Minibinder substitutions against Anopheles galectin

The target is a galectin from Anopheles.

Target sequence: MALMLPIFNPEMPCLGAILGGLQPGKKIIVQGTLTADRFNINLQYGPEVDPRDDTALHLSIRPGDRRIVRNTYVDQCWQDEERSGGCPISTGEPFTLEIRVKDTHYSIRFNDEKYCTFSHRMPFEMVNFIHLGAGASIDSVLETF

Starting binder sequence: MSPEQRRSYEEFVSELKAVMQRRARAQGASAEAARLTPSELRSVRAYARHNGIPLETILRALR

In silico complex, binder last:
Amino acid sequence: MALMLPIFNPEMPCLGAILGGLQPGKKIIVQGTLTADRFNINLQYGPEVDPRDDTALHLSIRPGDRRIVRNTYVDQCWQDEERSGGCPISTGEPFTLEIRVKDTHYSIRFNDEKYCTFSHRMPFEMVNFIHLGAGASIDSVLETF
Amino acid sequence: MSPEQRRSYEEFVSELKAVMQRRARAQGASAEAARLTPSELRSVRAYARHNGIPLETILRALR
């Protein structure tokens, strides 16, 4: 079932609870290593993955395609993809991902380098779960300010 | 450090310390013998970097 953050060395795939939801200034930090050509992270309204609950931020990391796809999932439908910026991390190398919640957008960094922003399409306050799919070995999932 | 930042820090230290102690106990070692794994050290380094906390400060708190 859902783990409480901070999470260390979970079995994958993994579901973490974000108690109290997101707020401006909060960061989610994922430390891990990609083990496949696709690894998905979802900030969700609820714990379900099949069918998947509404998802305020979907990150699909695809090093083989040299891209990271960002989207929302609403009423069982994918919305408009954002795909620019390439893929700054490689299979087999440790990475650090930071998702920082700002008033108008998420700020996304890989390995301390700004990667992109993603404007809020859905209220961030309702996000109460993070789902990490297969495709990575995870050292930790942390929340901090 | 804001109250939110301090609470996050205390939770990080407390939970990681508990993980280390559970592992030491499962291996028949004392809690004093608990050590960070390479994976856990990567997490500590990441936490230190993202929060501007000296690595040694966190390491002392985990002892």

All structures and outcomes here are computed from models of the binding interface, and none is measured.

1. The binder changes from Q to D at position 5, in its first helix, where the glutamine rests against target F145. My read is a probable loss in predicted affinity, so the starting design stays. The variant cannot be placed reliably on the target. A short, charged aspartate may be a poor neighbour for an aromatic ring.

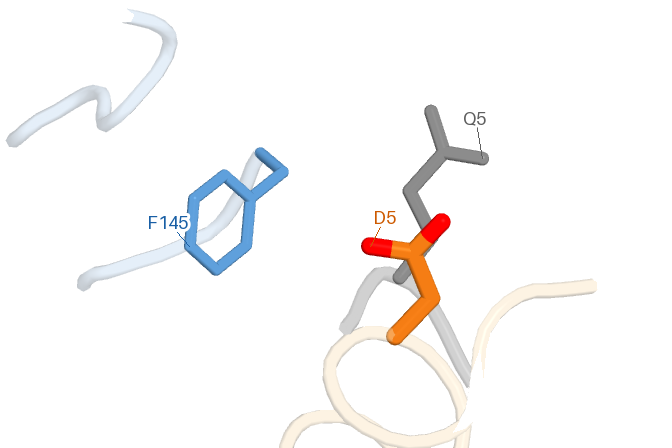
Q to D at position 5 beside target F145, with the old side chain gray, the new one orange and target residues blue. Only one of the repeated predictions is pictured each time, with dashes for its possible hydrogen bonds; the description keeps to bonds found in a majority of the models.

2. This step pairs E to I at position 40 with R to V at position 49, both in the second helix. E40 only grazes target N9, while R49 lies against target D112 and forms a salt bridge with it. With both in place, the binder is predicted to fall far short of the starting design. No dependable pose emerges. Valine cannot keep the salt bridge, but either substitution could be responsible.

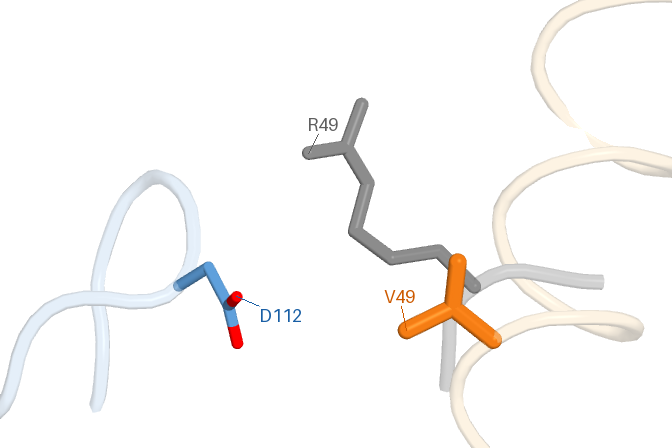
R to V at position 49, with target D112.

3. The substitutions are Q to R at position 21, a first-helix site with no consistent target contact, and S to A at position 43, where the second helix hydrogen-bonds to target S140. This variant is a weaker predicted binder than the starting design, and its placement is uncertain. Loss of the serine hydroxyl is a plausible cause, though it is not tested alone.

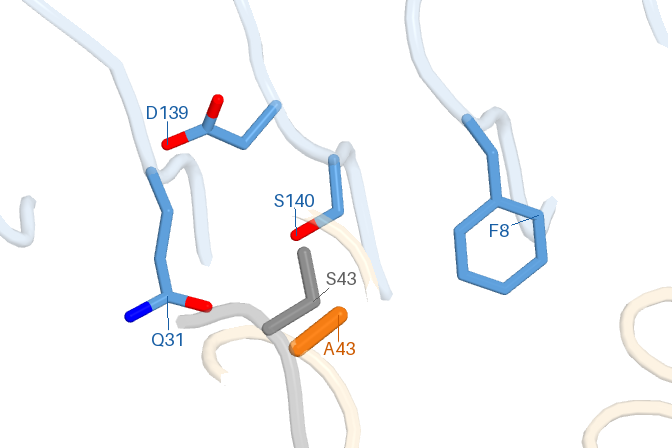
S to A at position 43, with target F8, Q31, D139 and S140.

4. The first helix takes Q to A at position 5 and S to L at position 8. Q5 touches target F145, and S8 touches target T144. I read the pair as a probable gain in predicted affinity, and both are carried forward. A5 still meets F145, while L8 spans target E143, T144 and F145. Leucine may bury more of the target's chain end, although the alanine could also contribute.

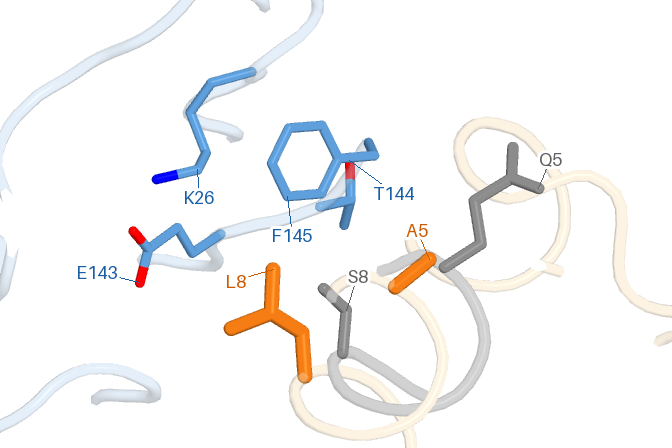
S to L at position 8 and Q to A at position 5, with target K26, E143, T144 and F145.

5. E to D at position 4 comes with F to Y at position 12, both in the first helix. E4 hydrogen-bonds to target Q23 and touches F145, while F12 sits against target F8 and L142. The modelled binder underperforms the best design so far by a wide margin, and its contacts are unresolved. Aspartate may be too short to reach Q23, or tyrosine may push a hydroxyl into a nonpolar patch.

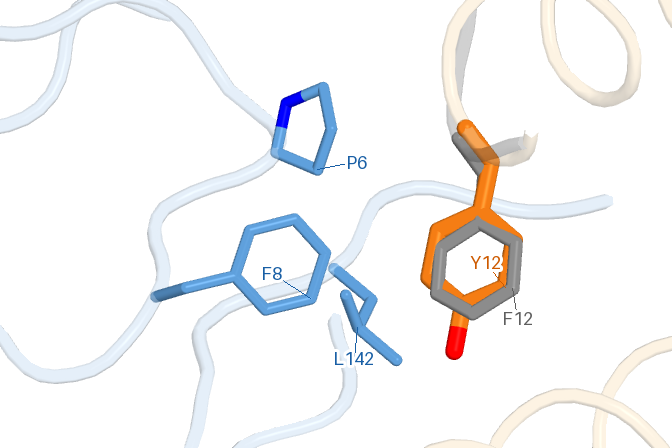
F to Y at position 12, laid onto the earlier pose, with target P6, F8 and L142.

6. The second helix takes S to H at position 39 and R to N at position 42. S39 hydrogen-bonds to target N9 and D139, and R42 touches target P94 and forms a salt bridge with D139. The variant is predicted to bind far more weakly than the best design so far and has no reliable pose. The pair probably disrupts the bonding around D139, since histidine is bulkier than serine and asparagine lacks arginine's charge.

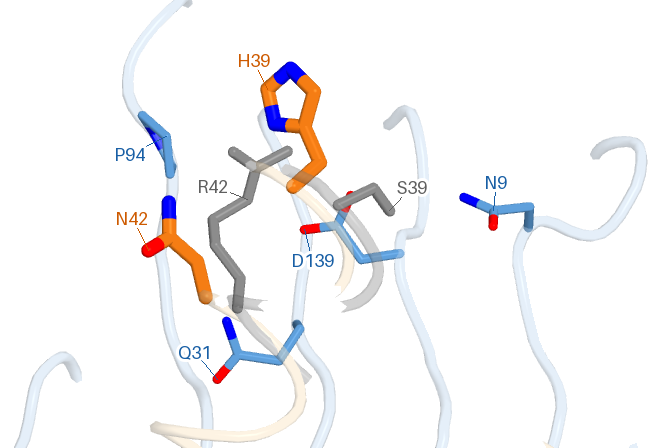
S to H at position 39 and R to N at position 42, laid onto the earlier pose, with target N9, Q31, P94 and D139.

7. The substitution is N to S at position 51, in the second helix, where the asparagine only brushes target T144 and F145. My read is a large loss in predicted affinity against the best design so far. The variant's pose is uncertain, and such light contacts do not explain the drop.

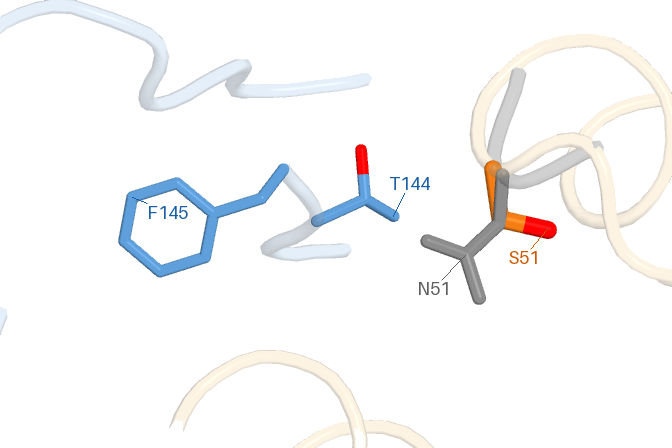
N to S at position 51, laid onto the earlier pose, with target T144 and F145.

8. Next is H to D at position 50, in the second helix. The histidine lies against target I29 and E98, with a hydrogen bond to E98 and a backbone hydrogen bond to K27. With aspartate in place, the binder is predicted to trail the best design so far badly. Its contacts cannot be assigned, but it probably loses the ring's packing and brings a repelling charge close to E98.

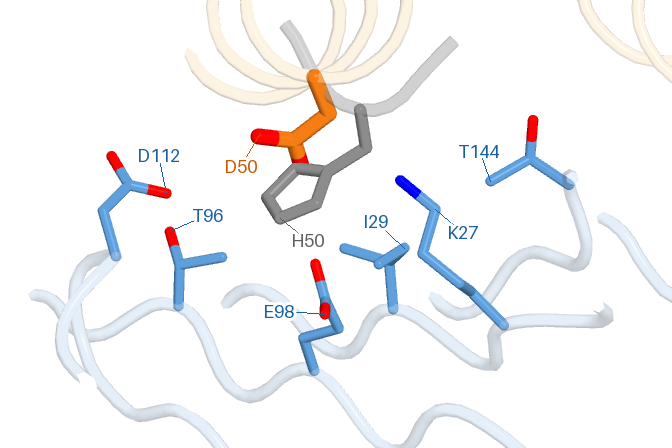
H to D at position 50, with target K27, I29, T96, E98, D112 and T144.

9. E to D at position 40 shortens a binder side chain that has no stable target contact. The variant is a far weaker predicted binder than the best design so far, with no trustworthy pose. Contacts offer no explanation, although aspartate generally suits a helix less well than glutamate. The result also cautions against blaming step 2 on position 49 alone.

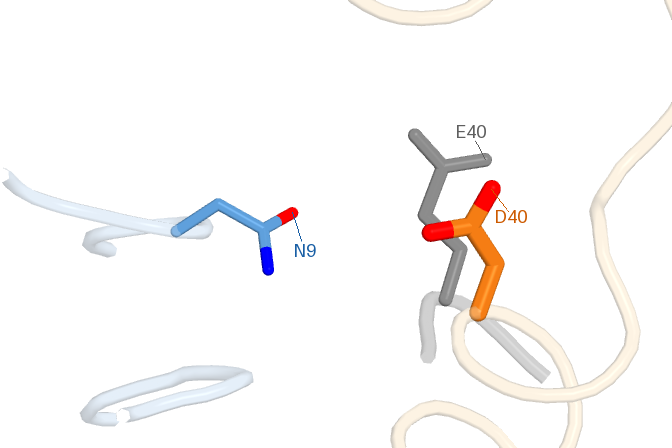
E to D at position 40, laid onto the earlier pose, with target N9.

10. Y to F at position 47 removes the hydroxyl from a second-helix ring that rests on target L142 and T144. I read this as a large loss in computed affinity relative to the best design so far. The new ring cannot be located with confidence. Since phenylalanine could offer similar packing, the hydroxyl may have a polar role.

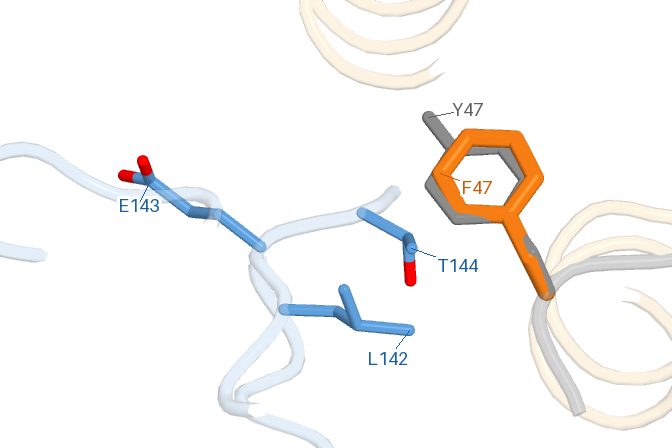
Y to F at position 47, laid onto the earlier pose, with target L142, E143 and T144.

11. F to V at position 12 replaces the binder ring that meets target F8 and L142. With valine there, the modelled binder falls far behind the best design so far and finds no clear pose. A small, branched side chain probably cannot span both target residues, and it is also less suited to a helix.

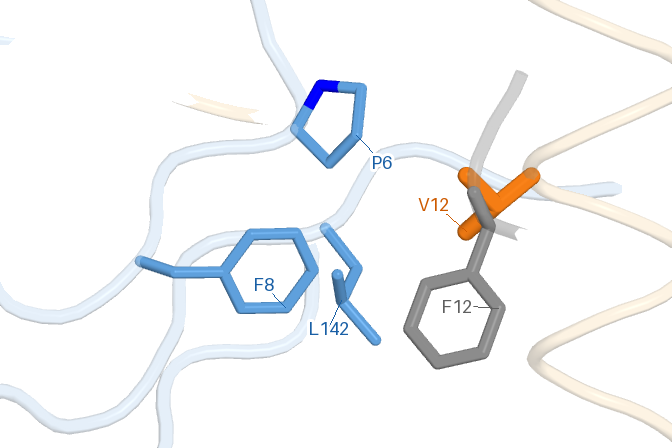
F to V at position 12, with target P6, F8 and L142.

12. This step combines E to L at position 15 with S to K at position 43. E15, in the first helix, lies against target P6 and F8, and S43 hydrogen-bonds to target S140. The variant is expected to bind much more weakly than the best design so far, and its contacts are uncertain. Lysine may not fit the serine's space, but its effect cannot be separated from the leucine's.

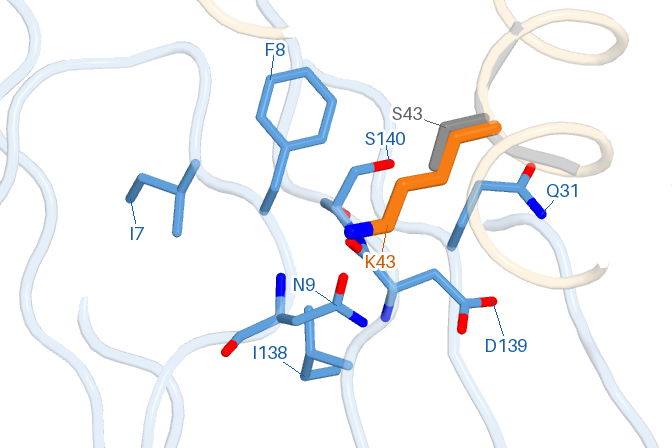
S to K at position 43, laid onto the earlier pose, with target residues including F8, Q31, D139 and S140.

13. S to Q at position 39 accompanies S to K at position 43. The first serine hydrogen-bonds to target N9 and D139, and the second to target S140. My read is a steep loss in predicted affinity against the best design so far. No reliable pose is available, but either longer side chain could crowd this closely bonded patch.

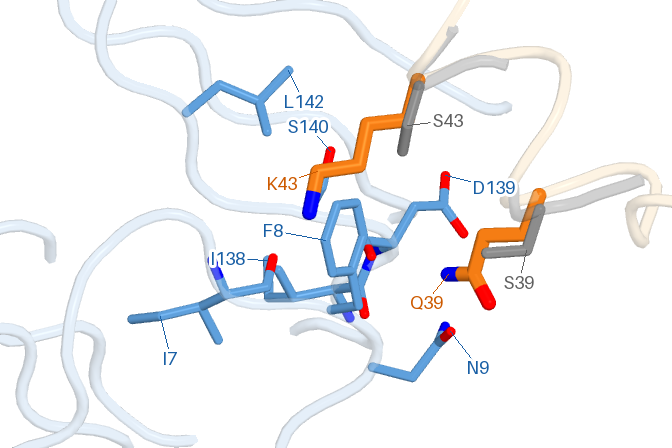
S to Q at position 39 and S to K at position 43, laid onto the earlier pose, with target residues including N9, D139 and S140.

14. S to T at position 39 adds a methyl group beside the hydroxyl of the residue that bonds to target N9 and D139. With threonine in place, the binder is predicted to do far worse than the best design so far. Its placement is unresolved. Because the hydroxyl remains, the likely problem is extra bulk or branching within the helix.

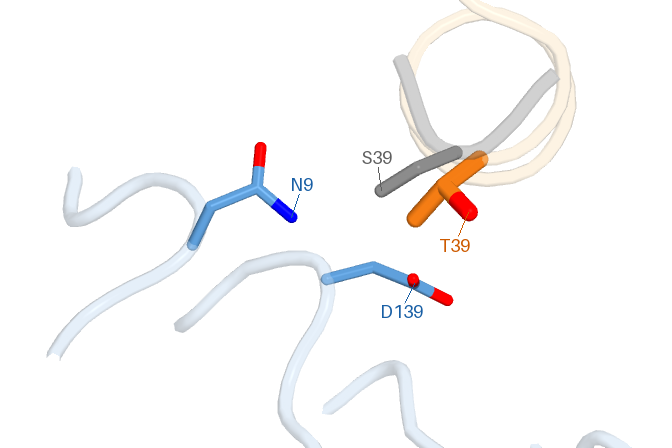
S to T at position 39, laid onto the earlier pose, with target N9 and D139.

15. The first helix takes E to L at position 11, where the glutamate just reaches target P6. This variant is a stronger predicted binder than the best design so far, and the substitution is kept. L11 now packs against P6, probably because a nonpolar side chain suits the proline ring better than a carboxylate does.

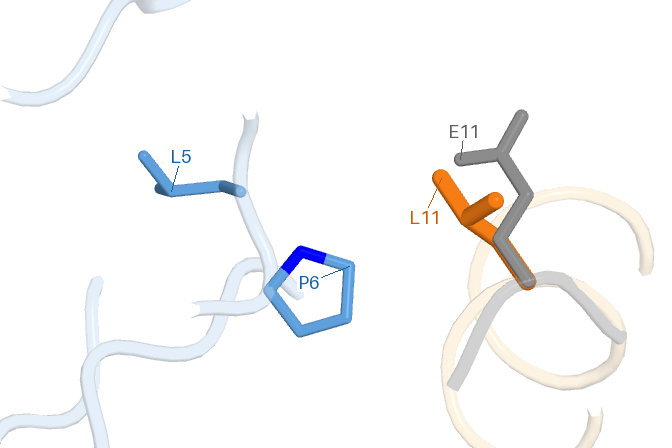
E to L at position 11, with target L5 and P6.

16. L to F at position 11 and F to W at position 12 enlarge neighbouring binder residues. L11 touches target P6, and F12 touches target F8 and L142. I read the pair as a large loss in predicted affinity against the best design so far. The pose is uncertain, and either larger ring may be too bulky for this surface.

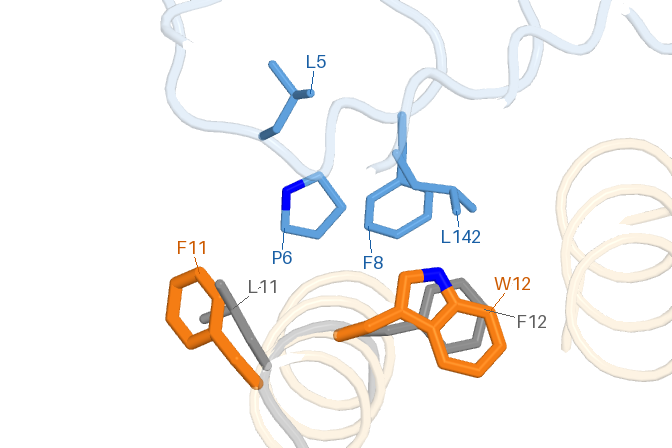
L to F at position 11 and F to W at position 12, with target L5, P6, F8 and L142.

17. N to S at position 51 is tried on the design carrying L11, where the asparagine rests against target T144. With serine in place, the binder is predicted to outbind the best design so far, and the substitution is kept. S51 still touches T144, while binder Y47 gains a hydrogen bond to the backbone of target E143 and binder H50 gains contact with target T96. The smaller residue may let the helix settle differently in this design. The same substitution fares far worse in step 7, where only position 11 differs, and the contacts do not explain that reversal.

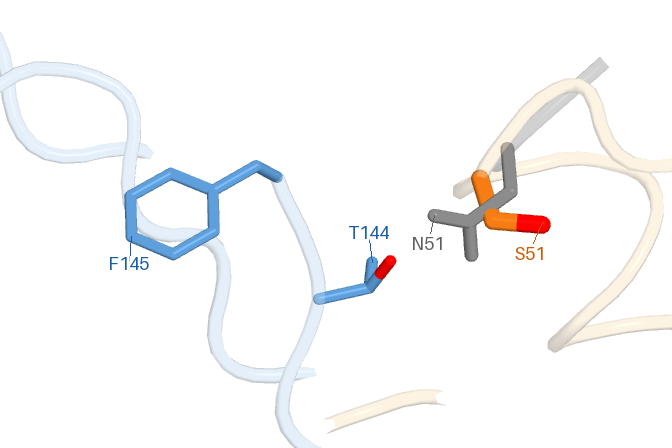
N to S at position 51, with target T144 and F145.

The best design overall comes from step 17 and is predicted to bind far better than the start. It carries Q to A at position 5, S to L at position 8, E to L at position 11 and N to S at position 51.

Final binder sequence: MSPEARRLYELFVSELKAVMQRRARAQGASAEAARLTPSELRSVRAYARHSGIPLETILRALR

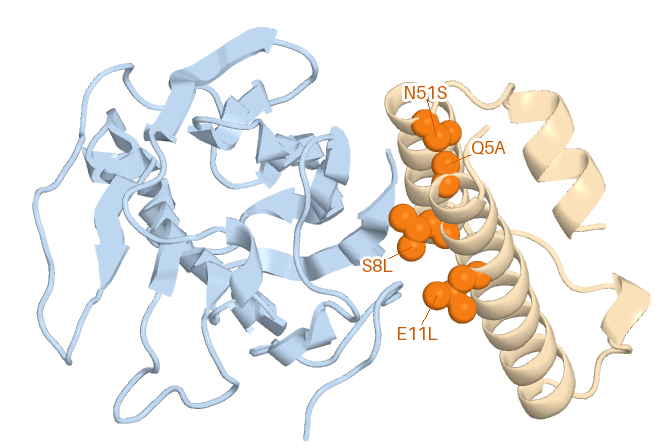
The whole final complex, with the target pale blue, the binder pale orange and side chains that differ from the start as orange spheres.

On the binder's first helix, the predictions favor nonpolar side chains of fitting size: A5 together with L8 against the target's E143 to F145 stretch, L11 on target P6, and F12 across target F8 and L142. On the second helix they favor specific polar partners: S39 for target N9 and D139, S43 for target S140, Y47 for the backbone of target E143, and H50 for target K27 and E98. Binder R42 and R49 supply salt bridges to target D139 and D112, though neither they nor S43 are tested alone. Serine at position 51 is favored only alongside L11.

The predictions argue against aspartate at binder positions 5, 40 and 50, valine at 12, threonine at 39 and phenylalanine at 47. Larger rings at 11 and 12 and long side chains at 39 and 43 also look unfavorable, though that evidence comes only from paired substitutions.